# Tuning a nanobody against an Aha1-like domain

The target is a protein from Gammaproteobacteria containing an Activator of Hsp90 ATPase homologue 1/2-like C-terminal domain. The site combines a largely hydrophobic N-terminal helix with neighbouring strands that carry several charged side chains.

Target sequence: MINFTMRINALIPGYARQIVVTATPAITFQALTAEIDQWWTTNCNVITQVGDRVTFRFDSTYWVMEVVRLSENRLIELLCIEAHHLHEGLPASIEKEWEGTKLKWALKAVDGATQVDFIHEGLVSELDCYEICEQGWNFYFASSLKEYLETGRGSPYQSAET

Starting nanobody: QVQLVESGGGLVQAGGSLRLSCAASGRTLRELAMGWFRQAPGKERESVAAILVRLESTHYADSVKGRFTISRDNSKNTVYLQMNSLKPEDTAVYYCAALFVDDDTGDALDLYWGQGTQVTVSS

The predicted pose of the binder on its target:
């Protein structure tokens, strides 16, 4: 049995995941733009328009993203323009590995729910940060976001810096 | 069963252009991704270009960046490869490939392959 990421990587390298959430595309889009602090990190600003710069912080770690595309209720694309990734037990070389990578979410209505496709383009297994970032997306995207949308309670990282 | 049918191959002089097409037909399956691979004599099949349908992401092999463009007709399950500034090194059999999802289970299905179309670039 081959998982979704391995299938996609036959064509495009990167971390990829698909989930279904019991929420409308509009509610899901809101969670992915204005309510990121409810499922990913408590220390971030909201996405409102193309060209915005959004910073996601996990204590001393941060990523600055530029909003490259927003198609209402359908597609979000972010480009990582600055990275400062620190993780205990990993080499300092991971610091900038996210720079130039992209986060993309695509939404589709499916019978009273929303299918969410996600790719972190450029997050490839050759990166030193890959395993920890894969675990992070498995938890925050596939569990925390889904939990937030379906129960009203996510599990965002509790960053002290706001 | 899904069938992928390529067209547009042929013989062209170096510096020329070709446009390959790949149409998906058969059972109604939801496209996840489509792409092009190529295999030259004595070499392994290599990825050339790919597109993720809903994510609207494209990927190109370094050897073709800036010369080849993948695109998709949203009204049909058809993908195109526009090949410009062709070189003798581009000579290969070009294969269309597609990855589908089962909408009921959400599982990604195995990769489907076309029969291939020959592209020959003469010096």
């Amino acid at each position: 049995m081959i998982n979704f990421t391995m299938r996609i990587n036959a064509l495009i390298p990167g971390y990829a995941r698909q989930i279904v959430v019991t929420a409308t595309p509009a509610i899901t889009f809101q969670a992915l733009t204005a309510e990121i602090d409810q499922w990913w990190t408590t220390n971030c600003n909201v996405i409102t328009q193309v060209g915005d710069r959004v910073t996601f912080r996990f204590d001393s770690t941060y990523w600055v993203m530029e909003v490259v595309r927003l198609s209402e209720n359908r597609l979000i694309e972010l480009l990582c323009i600055e990275a400062h990734h620190l993780h205990e037990g990993l080499p300092a070389s991971i610091e900038k590995e996210w720079e130039g990578t992209k986060l993309k979410w695509a939404l589709k209505a499916v019978d009273g729910a929303t299918q969410v496709d996600f790719i972190h383009e450029g997050l490839v297994s050759e990166l030193d940060c890959y395993e920890i970032c894969e675990q992070g997306w498995n938890f925050y995207f596939a569990s925390s976001l889904k939990e937030y949308l379906e129960t009203g309670r996510g599990s965002p990282y509790q960053s002290a810096e706001t | 069963q899904v069938q992928l049918v390529e067209s547009g191959g042929g013989l062209v002089q170096a510096g020329g252009s070709l446009r390959l097409s790949c149409a998906a037909s058969g059972r109604t399956l939801r496209e996840l991704a489509m792409g092009w691979f190529r295999q030259a004599p004595g070499k392994e099949r290599e990825s050339v270009a790919a597109i993720l349908v809903r994510l609207e992401s494209t990927h190109y092999a370094d050897s073709v960046k800036g010369r080849f463009t993948i695109s998709r007709d949203n009204s049909k399950n058809t993908v195109y490869l526009q090949m410009n500034s062709l070189k003798p090194e581009d000579t290969a059999v070009y294969y269309c490939a597609a990855l589908f999802v089962d909408d009921d289970t959400g599982d990604a299905l195995d990769l489907y392959w076309g029969q291939g179309t020959q592209v020959t670039v003469s010096s």

Numbering runs sequentially along each chain and follows no antibody scheme. All structures and effects here come from computation, not from experiment. Each candidate is built on the running best, initially the starting nanobody, and compared with it.

## L55V/F100Q/V101L/A108L

Problem: Is L55V/F100Q/V101L/A108L likely to strengthen binding?

Solution: No, it probably weakens it greatly. Beforehand, binder L55 in CDR2 rests on target strand residues K104–A106 and D117–I119, and A108 in CDR3 touches target R7, while F100 and V101 lack stable contacts. The candidate cannot be placed reliably, so its contacts offer no explanation.

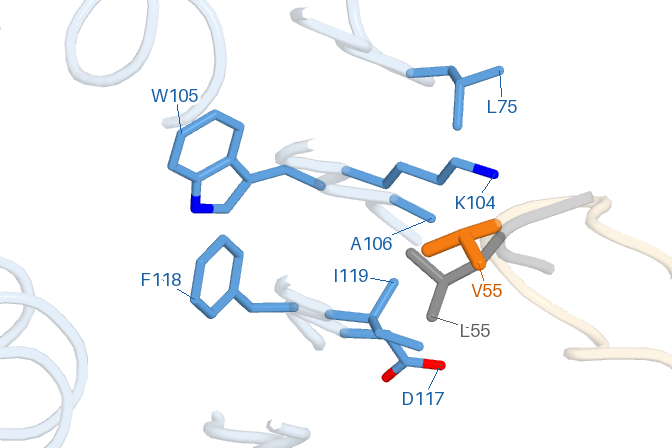
L55V beside target K104–A106 and D117–I119, with the old side chain gray, the new one orange and target residues blue. In every panel, a dashed line is a polar contact in that particular model; a bond that most other predictions lack is treated as absent in the text.

## A108P

Problem: Is the A108P variant predicted to bind more tightly or more loosely?

Solution: More tightly. Proline gives up alanine's backbone hydrogen bond to target R7, but lies against both R7 and F4. Its ring may cover the helix better while stiffening CDR3. A108P is carried forward.

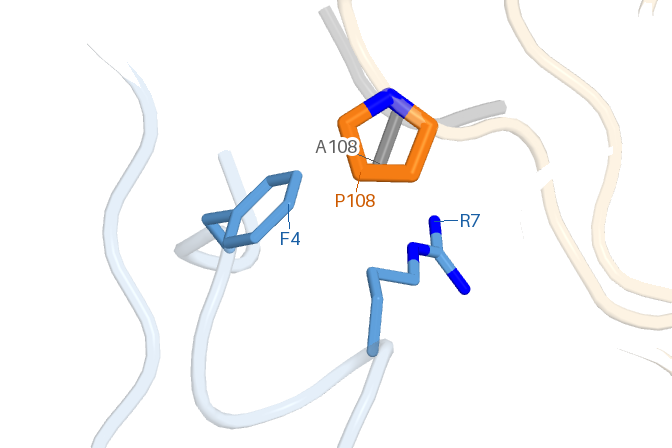
A108P beside target F4 and R7.

## R30Q/E56Y/H59M

Problem: Does R30Q/E56Y/H59M improve, impair or maintain binding?

Solution: It likely impairs it severely. Binder E56 forms salt bridges with target R69 and R74, whereas tyrosine finds no lasting partner. M59 trades target I12 for A10 and L11, and Q30 only grazes the surface. The lost charge pairs are a plausible cause, though not an isolated one.

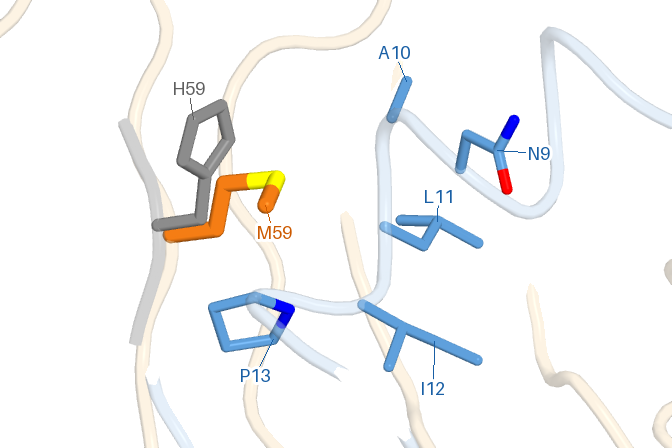
H59M beside target N9–P13, with the old binder laid onto the new pose.

## L55F

Problem: What's the likely effect of L55F?

Solution: Likely a large loss in binding. Phenylalanine covers the same strand patch as leucine and adds a backbone hydrogen bond to target R69, but the binder shifts. Its E56, S57 and H59 lose their respective links to target R69, E121 and P13. In this setting, the larger ring seems to dislodge its CDR2 neighbours.

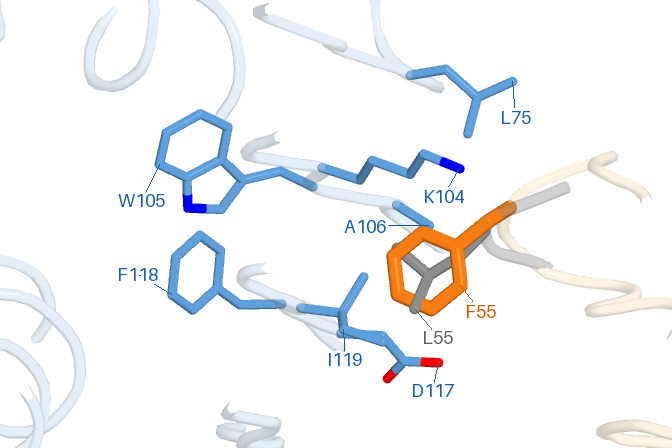
L55F beside target L75, K104–A106 and D117–I119.

## L32N/G35M/R54Y

Problem: How would L32N/G35M/R54Y change the interaction?

Solution: It is predicted to weaken it sharply. Polar N32 abandons leucine's hydrophobic contacts with target F4 and I8, and Y54 cannot keep arginine's salt bridge to target D117. M35 reaches target L11, but the pose shifts and binder F37 and L111 lose that residue, perhaps through crowding.

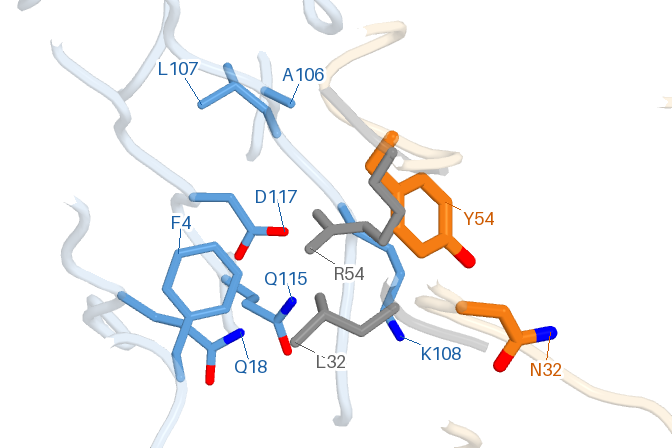
R54Y and L32N with target F4, K108 and D117.

## R30S/R54S/L55F/E56G

Problem: Is R30S/R54S/L55F/E56G likely to strengthen binding?

Solution: No, it probably weakens it greatly. Binder S54 holds target D117 by a hydrogen bond instead of a salt bridge, S30 brushes target Q18, and G56 forfeits the bridges to target R69 and R74. Binder S57 again loses its bond to target E121, suggesting that L55F repeats some of its damage.

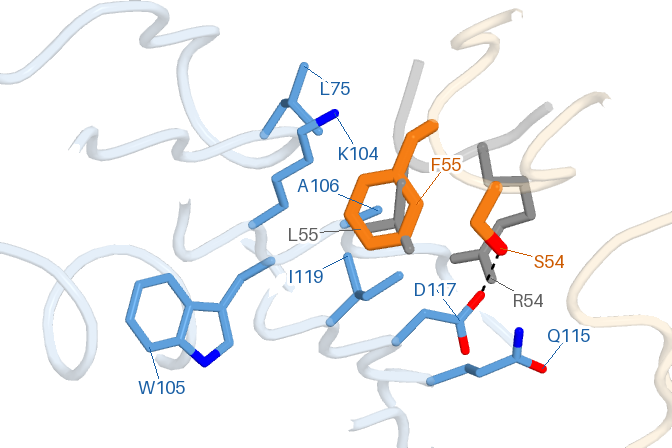
L55F and R54S beside target K104–A106, D117 and I119.

## R30S

Problem: Is the R30S variant expected to bind more tightly or more loosely?

Solution: Neither; it should bind about as well. Serine removes a positive charge near target K108 and makes no stable contact itself. That repulsion apparently costs little, and the running best keeps R30.

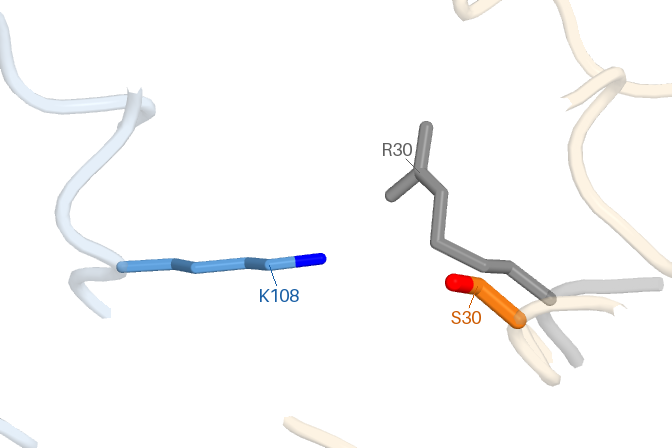
R30S near target K108.

## M34V/L55Q/P108Y

Problem: Does M34V/L55Q/P108Y improve, impair or maintain binding?

Solution: It likely impairs it. The binder adopts a different pose, with Q55 leaving the strand patch to hydrogen-bond to the backbone of target G100 and E121. Y108 exchanges target F4 and R7 for I8, K104, I119 and E121, while binder position 34 stays peripheral. The new contacts apparently fail to repay the lost packing.

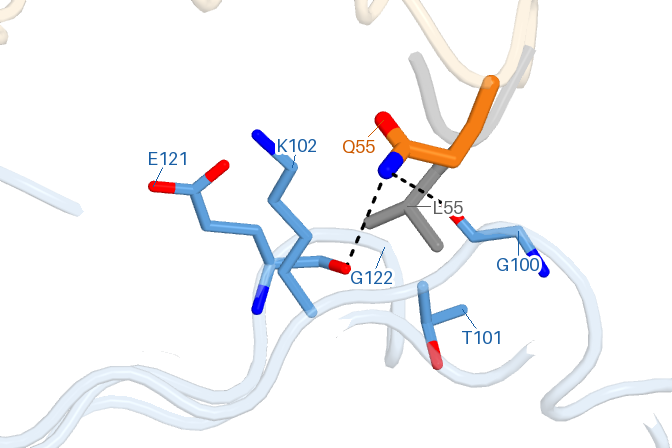
L55Q near target G100, E121 and G122, with the old binder laid onto the new pose.

## G35A/E56R/S57L

Problem: What's the likely effect of G35A/E56R/S57L?

Solution: Likely a large loss in binding. No dependable pose emerges, leaving only the old contacts as clues. Arginine reverses the charge facing target R69 and R74, and leucine's side chain cannot reproduce serine's hydrogen bonds to target K104 and E121. Binder G35 only skims target L11.

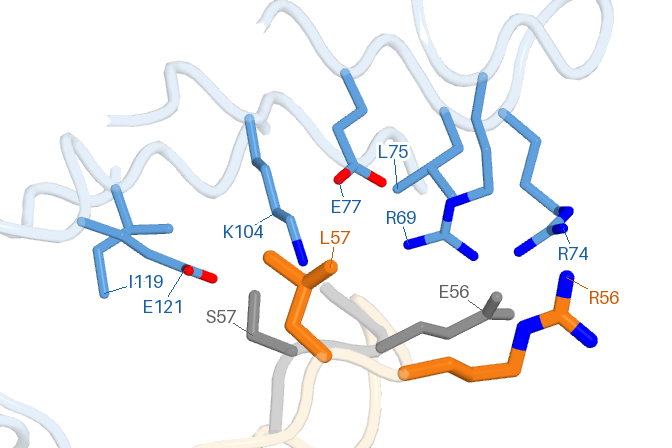
S57L and E56R laid onto the earlier pose, near target R69, R74, K104 and E121.

## L32F/L55F/V101M/D107Q

Problem: How would L32F/L55F/V101M/D107Q change the interaction?

Solution: It is predicted to strengthen it. Binder position 32 moves from target F4 and I8 to A16 and D117. Previously idle CDR3 positions engage, with M101 lying along target A16–Q18 and Q107 against target R17. Binder T105 and G106 add backbone hydrogen bonds to that same strand.

F55 stays on its patch, and the links from binder S57 to target E121 and from binder H59 to target P13 disappear again. Since L55F fares badly alone, the other changes probably offset or accommodate it. All four are carried forward.

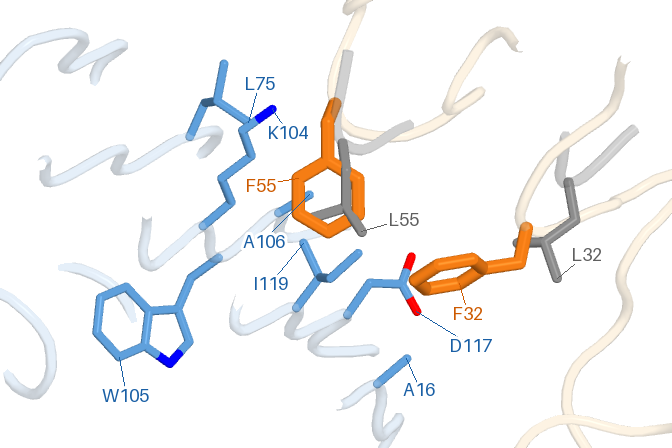
L55F and L32F beside target A16, K104–A106, D117 and I119.

## L29F/R54S/L99V

Problem: Is L29F/R54S/L99V likely to strengthen binding?

Solution: Yes, likely. Binder S54 swaps the salt bridge to target D117 for a hydrogen bond and removes a positive charge beside target K108. V99 settles against target L11 and I12, where leucine only grazes L11, and position 29 remains out of contact. R54S also appears in an earlier losing candidate, and no single substitution can claim the gain. This becomes the running best.

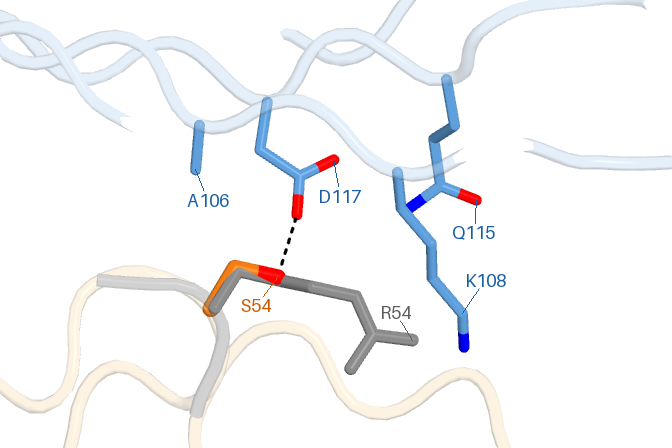
R54S beside target A106, K108, Q115 and D117.

## E56G/D102S/Q107V/L109S

Problem: Is the E56G/D102S/Q107V/L109S variant predicted to bind more tightly or more loosely?

Solution: More loosely. Local changes look small: binder E56 and L109 have only glancing contacts to lose, position 102 has none, and V107 still meets target R17. The cost may be indirect. Despite gains elsewhere, binder L52, S57 and D110 lose their respective links to target I119, K104 and F4.

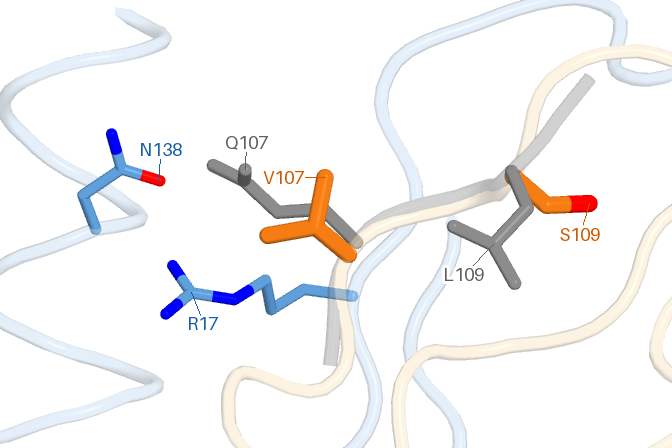
Q107V and L109S with target R17 and N138.

## A33S/E56G/D103E/L109S

Problem: Does A33S/E56G/D103E/L109S improve, impair or maintain binding?

Solution: It likely maintains it. In a different pose, binder E103 gains a salt bridge to target K104 and a backbone hydrogen bond to R69, but approaches the target's negative E77. These effects may cancel. S33 keeps alanine's contact with target L11, while G56 and S109 make little or no contact. The running best stands.

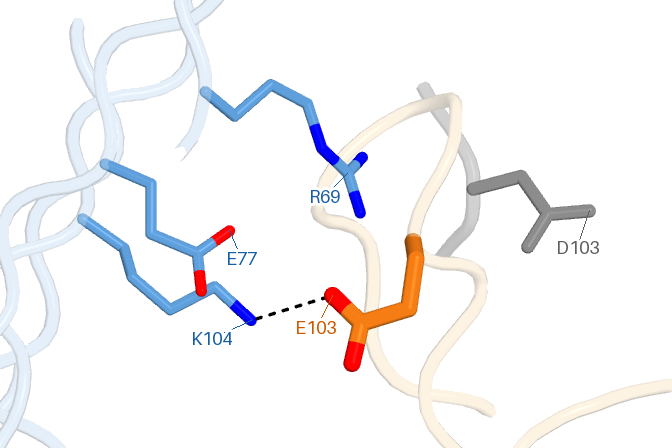
D103E near target R69, E77 and K104, with the old binder laid onto the new pose.

## R30S/F100A/D103S

Problem: What's the likely effect of R30S/F100A/D103S?

Solution: Likely no real change. None of these binder positions holds the target before or after, which fits the result, although binder H59 slips off target P13. The substitutions are not kept.

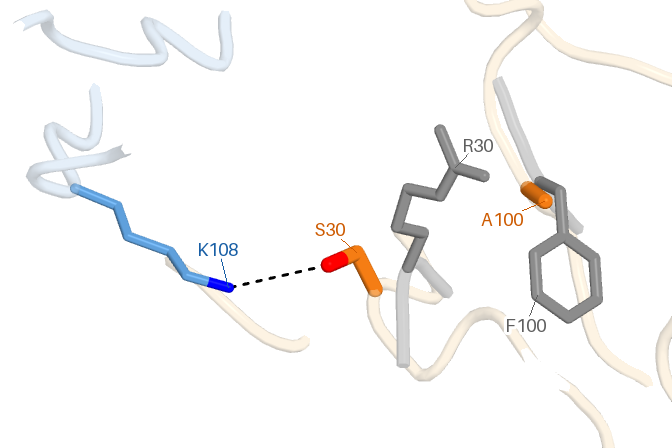
R30S and F100A with target K108.

## L109F

Problem: How would L109F change the interaction?

Solution: It is expected to weaken it. Leucine skims target F4 and I8, and phenylalanine skims only I8. Binder P108 gains target A16, but A50, L52 and H59 lose their packing against target L11, I119 and P13. The added bulk may disturb the fit elsewhere.

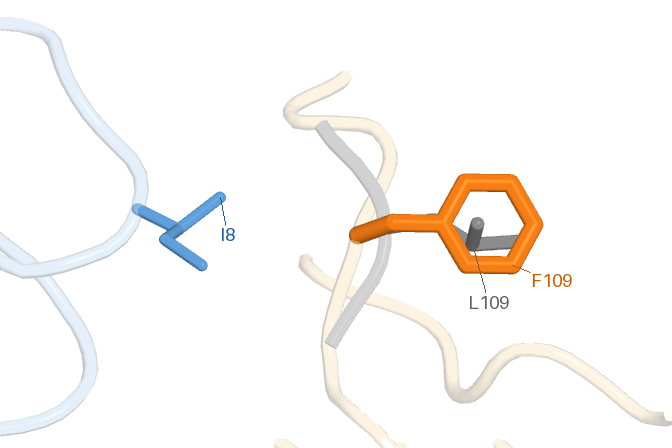
L109F beside target I8.

## The resulting design

The overall best carries L29F/L32F/R54S/L55F/L99V/V101M/D107Q/A108P. It is predicted to bind far better than the start, through a confidently modelled interface.

Final sequence: QVQLVESGGGLVQAGGSLRLSCAASGRTFREFAMGWFRQAPGKERESVAAILVSFESTHYADSVKGRFTISRDNSKNTVYLQMNSLKPEDTAVYYCAAVFMDDDTGQPLDLYWGQGTQVTVSS

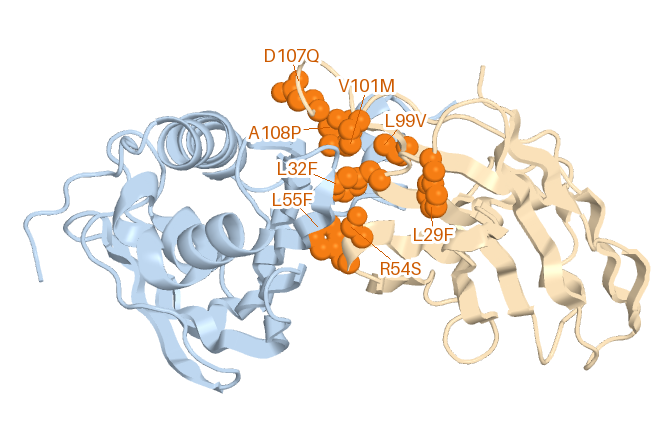
The final complex, with the target pale blue, the binder pale orange and side chains that differ from the start as orange spheres.

## What this target wants

The predictions favor hydrophobic cover for the target's I8, L11 and I12, supplied by binder residues including F37, V99, P108 and L111, with acidic D110 pairing with target R7. Only the proline shows a benefit as a lone substitution. Along target A16–Q18, the favored design offers aromatic F32, the long side chains of M101 and Q107, and backbone hydrogen bonds from T105 and G106.

In CDR2, the predictions favor small hydrogen-bonding residues at 54 and 57, facing target D117 and K104, and a large hydrophobic residue at 55. Phenylalanine works there only alongside the changes at 32, 101 and 107; without them, leucine is the safer choice.

Binder positions 30, 100 and 103 appear tolerant. The predictions argue against phenylalanine at 109 and, less directly because the substitutions come in groups, against polar residues at 32 or 55 and against removing E56 while it pairs with the target's arginines.